Biochemist: The surface this nanobody covers is a patch of helices and neighbouring loops on an FtsK gamma domain-containing protein from Pseudomonadota.

The target sequence is: MNDPLYDRAVEVVISTRRASISAVQRHLHIGYNRAARLIEQMEKTGLVSSMGANGNRQVLLPDQSEK

The starting nanobody is: QVQLVETGGGLVQPGGSLRLSCTASGFTLSSAYGRWVRQAPGKGLEWLSGIRPRSGSTTYADSVKGRFTISRDNAKNTLYLQMNSLQPDDTAVYFCAALLKRRDPRTGRSSFIDYWGQGTQVTVSS

The predicted pose of the binder on its target:
């Protein structure tokens, strides 16, 4: 089932360049589990990387400034 | 009618090479974030490589860096994945995908459409 906030979550990641659960939580005013599921959906389809050894993810989505 | 069609899969011996093609129709591939993703038997999706819209800057997963090369031919509206030094662990269905961004003029919010091909089987076996 698609989360209606998915597109908003993708926009947060693009604009902030942070693939973090906390950034999605803060910008969308949602709980941890929902933000985590949105980030995981992006990972599954190659929009953000898997979590590295340091717990960080790379943003694989293109920069907004690249047209 | 938007469509991505992968070709070039098949059976190859360990150490061999294959080149996958993904031809887009109904949209301009260079305006999209293009990427290759694979799914090995019994496993989830694994992102392999992406190519940015316009600039064509490329990124690669560590597991394929140095062996795989993504490229795009804008005149043919086609995305490629050159795969070298293939090993049995590379056996999977390979998908191309293209993410397009749209801006809703009513709200100013971004909307995203993610197009996927049907997948092409790559089997690496003796």
């Amino acid at each position: 089932m698609n989360d209606p906030l998915y597109d908003r979550a993708v926009e947060v990641v693009i604009s902030t360049r942070r693939a973090s659960i906390s950034a999605v939580q803060r910008h969308l005013h949602i709980g941890y589990n929902r933000a985590a599921r949105l980030i995981e959906q992006m990972e599954k389809t190659g929009l953000v990387s898997s979590m590295g050894a340091n717990g960080n993810r790379q943003v694989l989505l293109p920069d907004q400034s690249e047209k | 009618q938007v469509q991505l069609v992968e070709t070039g899969g098949g059976l190859v011996q360990p150490g061999g090479s294959l080149r996958l093609s993904c031809t887009a129709s109904g949209f301009t591939l260079s305006s999209a974030y293009g990427r290759w993703v694979r799914q090995a038997p019994g496993k989830g999706l694994e992102w392999l490589s992406g190519i940015r819209p316009r600039s064509g800057s490329t990124t690669y997963a560590d597991s394929v860096k140095g062996r795989f090369t993504i490229s795009r031919d804008n005149a043919k509206n086609t995305l490629y994945l050159q795969m070298n030094s293939l090993q049995p662990d590379d056996t999977a269905v390979y998908f191309c995908a293209a993410l397009l961004k749209r801006r809703d003029p009513r709200t100013g919010r971004s909307s995203f459409i993610d197009y996927w091909g049907q997948g092409t089987q790559v089997t690496v076996s003796s």

How should I read the comparisons?

Structural biologist: Structures and outcomes alike are computed, with no measured affinities behind them. Each variant is compared with the parent sequence, the best design so far. Edits are always in the binder, and numbering runs sequentially along each chain, without an antibody scheme.

Biochemist: What happens with Y33F, R35Q, R109Y and S110N?

Structural biologist: In CDR1, Y33 and R35 hydrogen-bond to the target backbone at G46 and T45, respectively. R109 has no steady partner, and S110 grazes target D7 and E11. The variant scores far below the parent sequence and cannot be placed reliably. Losing the tyrosine hydroxyl and arginine's reach could break both bonds, though neither edit is isolated.

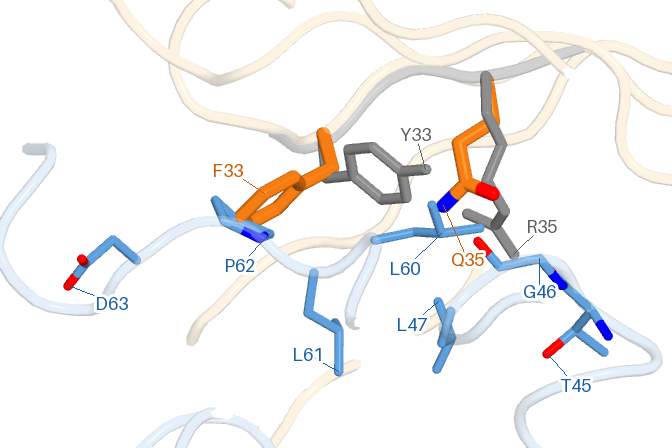
Y33F and R35Q overlaid on the parent pose near target T45 and G46, with old side chains gray, new ones orange and target residues blue. Dashes in these pictures mark polar contacts in a single prediction; the discussion ignores those that don't recur across predictions.

Biochemist: And R54D?

Structural biologist: R54, in CDR2, rests against target K67 and bonds to its backbone. The prediction is essentially unchanged, so the parent sequence stays. Aspartate gives up those contacts and sits near the similarly charged target E66, suggesting that this arginine contributes little.

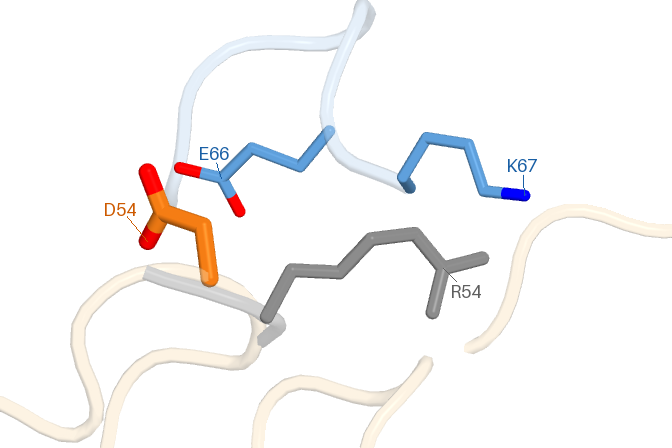
R54D beside target E66 and K67.

Biochemist: What about D114S?

Structural biologist: D114, in CDR3, only brushes target T45. Serine comes out behind in the prediction, with no dependable pose. So faint a contact does not explain the loss.

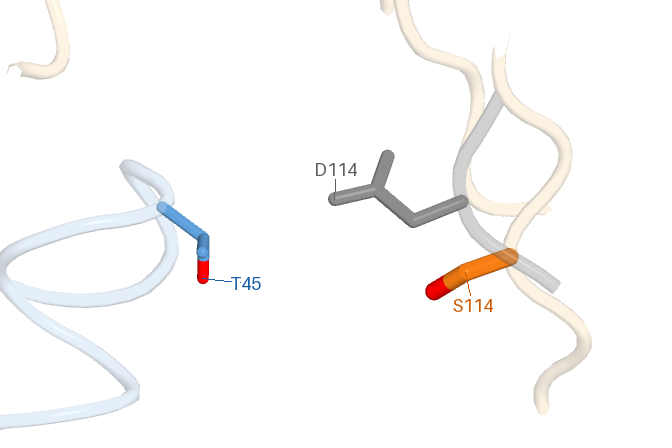
D114S near target T45.

Biochemist: How do Y33I, R54K and F112M fare?

Structural biologist: Besides its backbone bond, Y33 lies against target L47, L60 and P62. R54 meets target K67, while F112 covers helix residues D7, V10 and I14. These edits are predicted to destabilize the complex, and the pose is uncertain. Removing both aromatic rings may cost broad packing surfaces.

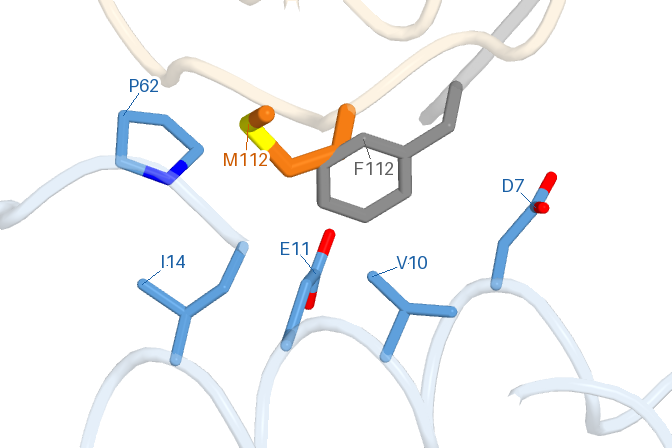
F112M beside target D7, V10 and I14.

Biochemist: Suppose we combine R52S, K101R, S110P and F112Y?

Structural biologist: F112 sits on that helix. The others skim the target: R52 at P62 and E66, K101 at Q64, S110 at D7 and E11. The variant scores about level and is not kept. S52 meets target P62, and Y112 covers V10, E11 and I14, while R101 and P110 hardly engage. Contacts seem to be traded without net gain.

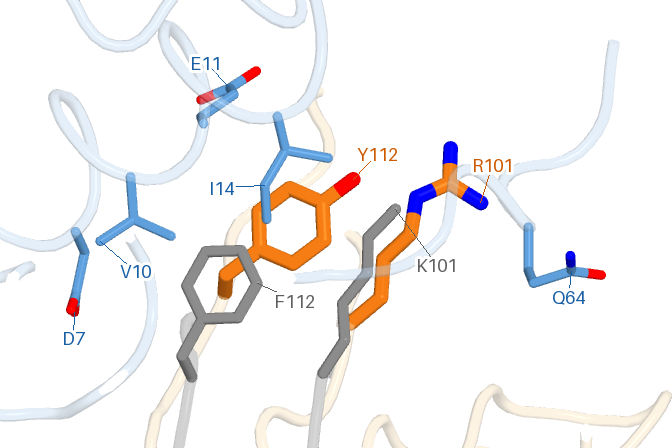
F112Y and K101R with target V10, E11, I14 and Q64.

Biochemist: What comes of R35G, P53G and R109K?

Structural biologist: R35 bonds to the target's T45 backbone and touches G46, P53 rests on target P62, and R109 has no lasting contact. The variant comes out far behind in the prediction, with no reliable pose. Glycine removes the side chain that makes R35's bond, and two new glycines may loosen the binder, but the effects cannot be separated here.

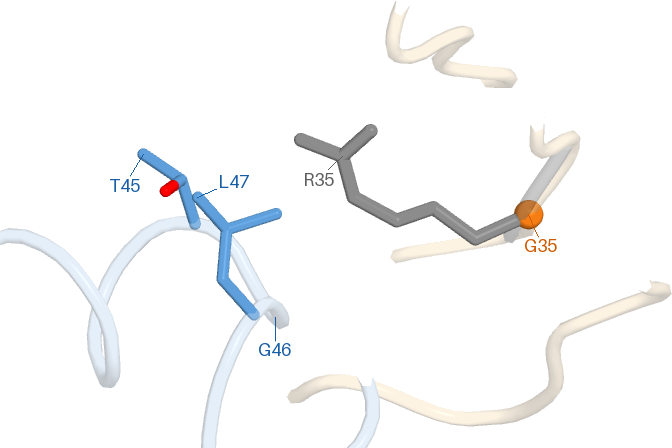
R35G overlaid on the parent pose near target T45, G46 and L47.

Biochemist: And R52K, P53I and R109N?

Structural biologist: R52 grazes target P62 and E66, P53 leans on P62, and R109 is unengaged. The prediction hardly moves, and the parent sequence stands. K52 contacts target P62 and forms a salt bridge with E66, perhaps offsetting the packing that I53 loses.

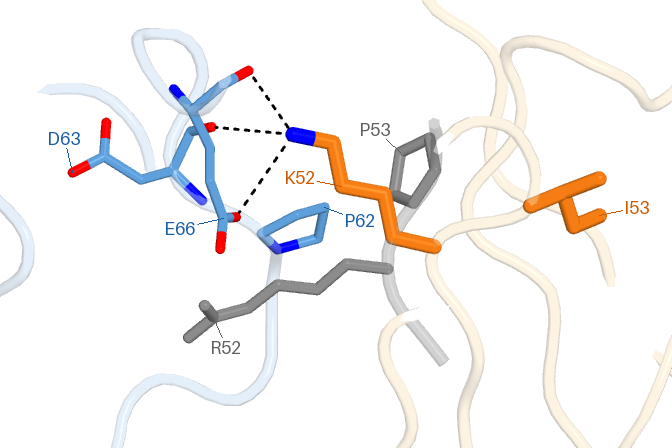
R52K and P53I near target P62, D63 and E66.

Biochemist: What do S55G, L99F and F112Y do?

Structural biologist: S55 skims target E66, L99 touches only L47, and F112 covers D7, V10 and I14. This variant comes out far ahead in the prediction and becomes the parent sequence. F99 reaches target V10, I14 and L61, Y112 keeps I14, and G55 has no steady partner. Binder R52 gains a bond to the target's V59 backbone. The larger ring at 99 plausibly bridges the hydrophobic surfaces of helix and loop, though it is not tested alone.

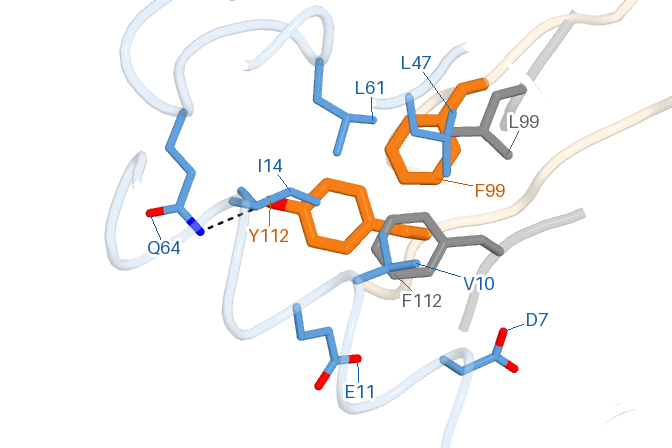
F112Y and L99F among target V10, I14, L47 and L61.

Biochemist: What about R54G, K101N, S110G and Y112F?

Structural biologist: R54 now bonds to the target backbone at E66 and K67, Y112 touches I14, and K101 and S110 lack steady contacts. The variant scores above the parent sequence and replaces it. G54 bonds backbone to backbone with target K67, N101 meets Q64, and F112 covers E11 and I14. Binder F99 adds target L47 and P62, so CDR3 may be seated more closely.

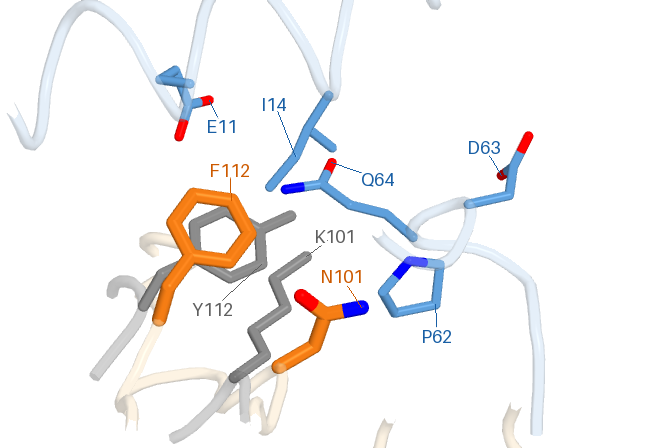
Y112F and K101N near target E11, I14 and Q64.

Biochemist: And G110P alone?

Structural biologist: G110 makes no lasting contact. Proline is predicted to stabilize the complex and is carried forward. It nestles against target I14 and Q64, while binder S111 gains a hydrogen bond to target E11. Its ring probably adds packing and restrains the loop. Context seems to matter, since the earlier combination containing P110 brings no gain.

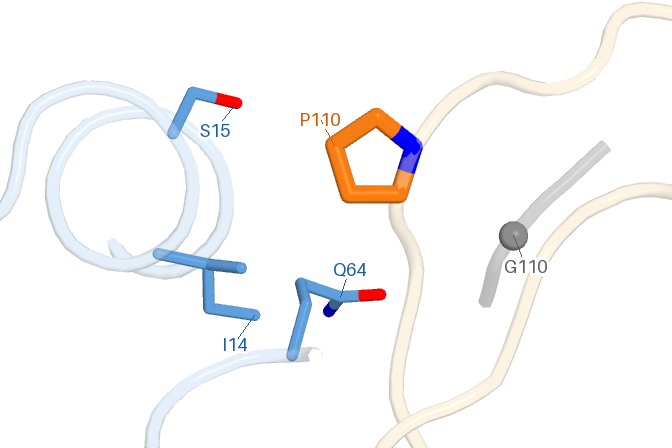
G110P near target I14 and Q64, with the old binder overlaid on the new pose.

Biochemist: How does R35D compare?

Structural biologist: R35 bonds to the target's T45 backbone and lies against G46. Aspartate scores far below it, leaving no trustworthy pose. A short, negative side chain cannot donate a hydrogen bond to a backbone carbonyl, which is the likely problem.

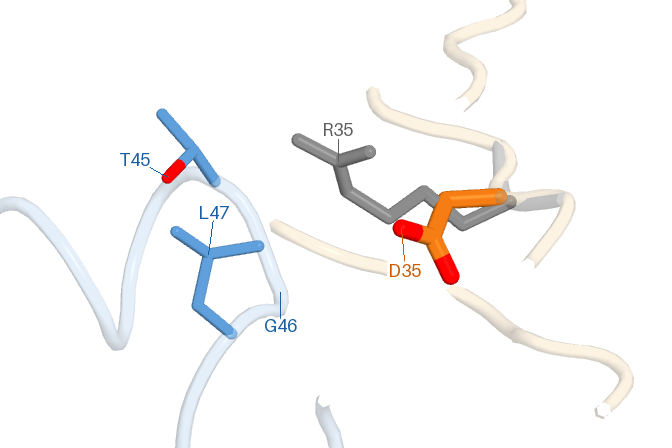
R35D overlaid on the parent pose beside target T45 and G46.

Biochemist: What of G54K, R103H and P110S?

Structural biologist: G54 bonds to target K67, R103 grazes Q64, and P110 rests on I14 and Q64. The variant falls far behind in the prediction. K54 only brushes target K67, S110 only brushes E11, and H103 is unengaged. Losing the proline packing or the backbone bond could each contribute.

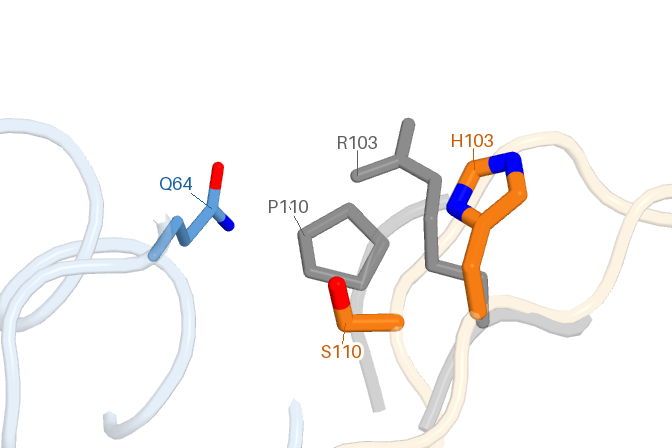
P110S and R103H near target Q64, with the old binder overlaid on the new pose.

Biochemist: And R35Y?

Structural biologist: This replaces the same arginine at target T45 and G46. It is predicted to destabilize the complex severely, and no reliable placement emerges. Tyrosine can donate a hydrogen bond, but its rigid ring probably cannot reproduce arginine's geometry.

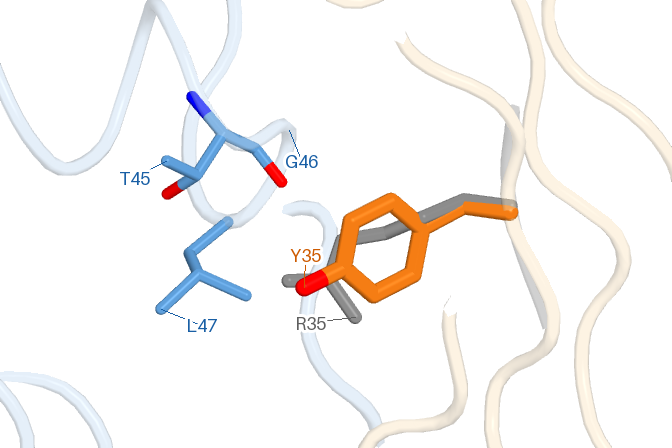
R35Y overlaid on the parent pose beside target T45 and G46.

Biochemist: What happens with F99Y, P110S and F112Y?

Structural biologist: F99 contacts target V10, I14, L47, L61 and P62. P110 meets I14 and Q64, and F112 spans D7, V10, E11 and I14. The variant scores far below the parent sequence. Y99 loses target P62, S110 disengages, and Y112 retains only I14 while bonding to Q64. Binder N101 also loses its backbone bonds. Added hydroxyls and a looser loop may together unsettle CDR3.

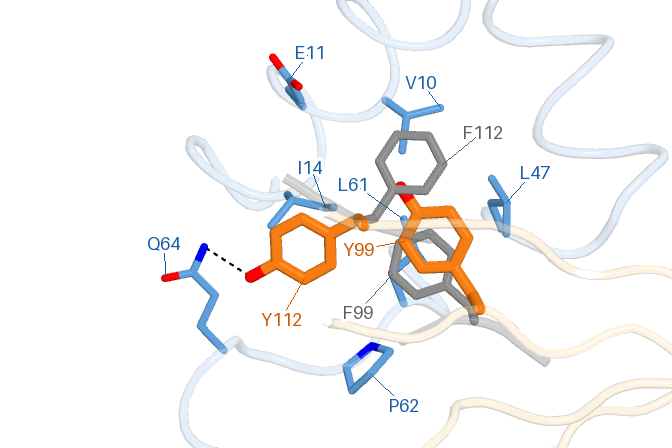
F99Y and F112Y among target V10, I14, L61 and Q64.

Biochemist: And Y33I, F99Y and S111N?

Structural biologist: Y33 bonds to target G46, F99 fills the hydrophobic patch, and S111 bonds to target E11. The prediction puts this variant far behind, with a pose too uncertain to read contacts from. Isoleucine cannot supply Y33's hydroxyl, and burying one at 99 may be costly.

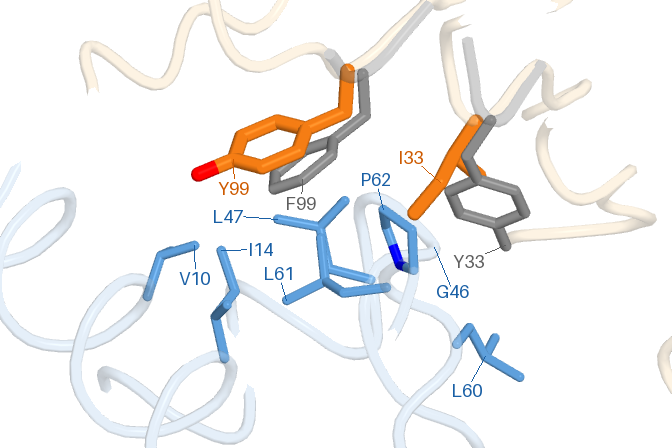
F99Y and Y33I near target I14, G46, L47 and L61.

Biochemist: How about N101R, P110S and F112Y?

Structural biologist: N101 hydrogen-bonds to target Q64 and the backbone of P62 and D63, while P110 and F112 share target I14. A large destabilization is predicted. R101 merely skims target Q64, S110 loses contact, and Y112 keeps only E11. Arginine may be too long for asparagine's close bonding, although the other edits confound this.

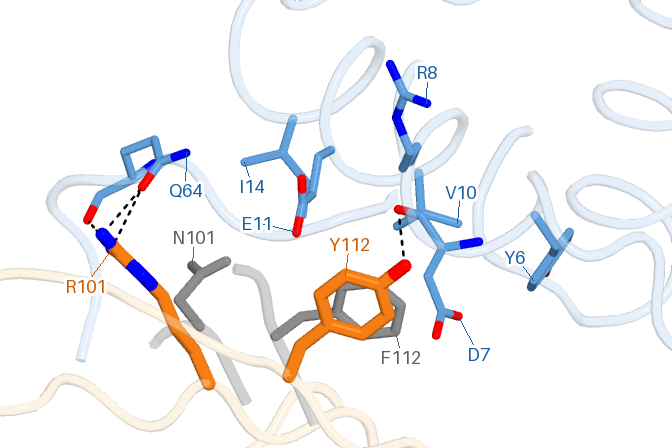
F112Y and N101R with target E11, I14 and Q64.

Biochemist: What do G54R, F99L, N101R and I113S give?

Structural biologist: G54 and N101 bond to the target's terminal loop, F99 occupies the hydrophobic patch, and I113 has no steady partner. The variant scores far below the parent sequence, and the binder shifts. L99 reaches only target L47, R101 forms a salt bridge with E11, and R54 and S113 are unengaged. Binder Y33 loses its bond to target G46. The new charge pair apparently cannot repay these losses.

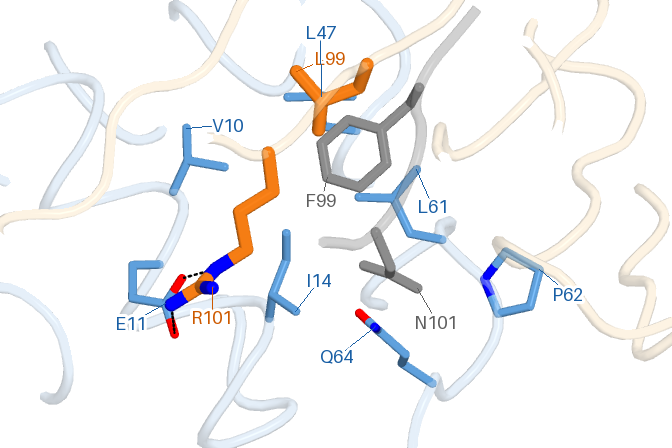
F99L and N101R among target E11, I14, L47 and Q64.

Biochemist: And S111R?

Structural biologist: S111 hydrogen-bonds to target E11. Arginine comes out behind in the prediction. Despite its complementary charge, it finds no steady partner, and binder N101 loses its bonds to target P62 and D63. A small donor seems to fit this loop better.

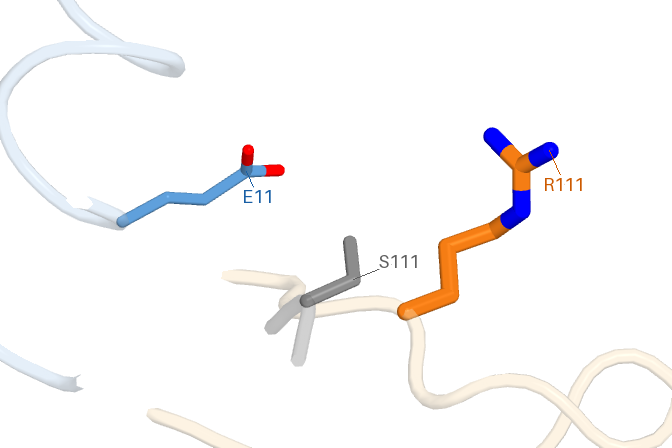
S111R beside target E11.

Biochemist: Which design is best overall?

Structural biologist: The one carrying R54G, S55G, L99F, K101N and S110P, which scores far above the start and has a confidently predicted interface.

Its sequence is: QVQLVETGGGLVQPGGSLRLSCTASGFTLSSAYGRWVRQAPGKGLEWLSGIRPGGGSTTYADSVKGRFTISRDNAKNTLYLQMNSLQPDDTAVYFCAAFLNRRDPRTGRPSFIDYWGQGTQVTVSS

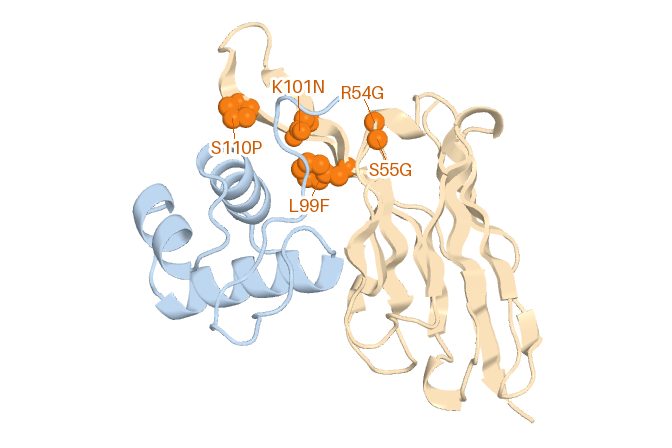
The final complex, with target pale blue, binder pale orange and side chains differing from the start as orange spheres.

Biochemist: So what does this target want from a binder?

Structural biologist: The predictions favor hydrophobic packing surrounded by hydrogen bonds, often to target backbone. Phenylalanines at binder 99 and 112 cover the patch around target V10 and I14, with proline at 110 alongside. R35 and Y33 supply donors for target T45 and G46, supported by framework W47 and W116. Compact polar N101 and S111 suit the target's P62 to Q64 stretch and E11, respectively.

Single edits support R35, P110, S111 and D114, whereas the other preferences are inferred from combinations and contacts. CDR2 appears more tolerant. Avoid replacing R35, stripping away the aromatic rings, or putting long, charged side chains where short polar ones fit.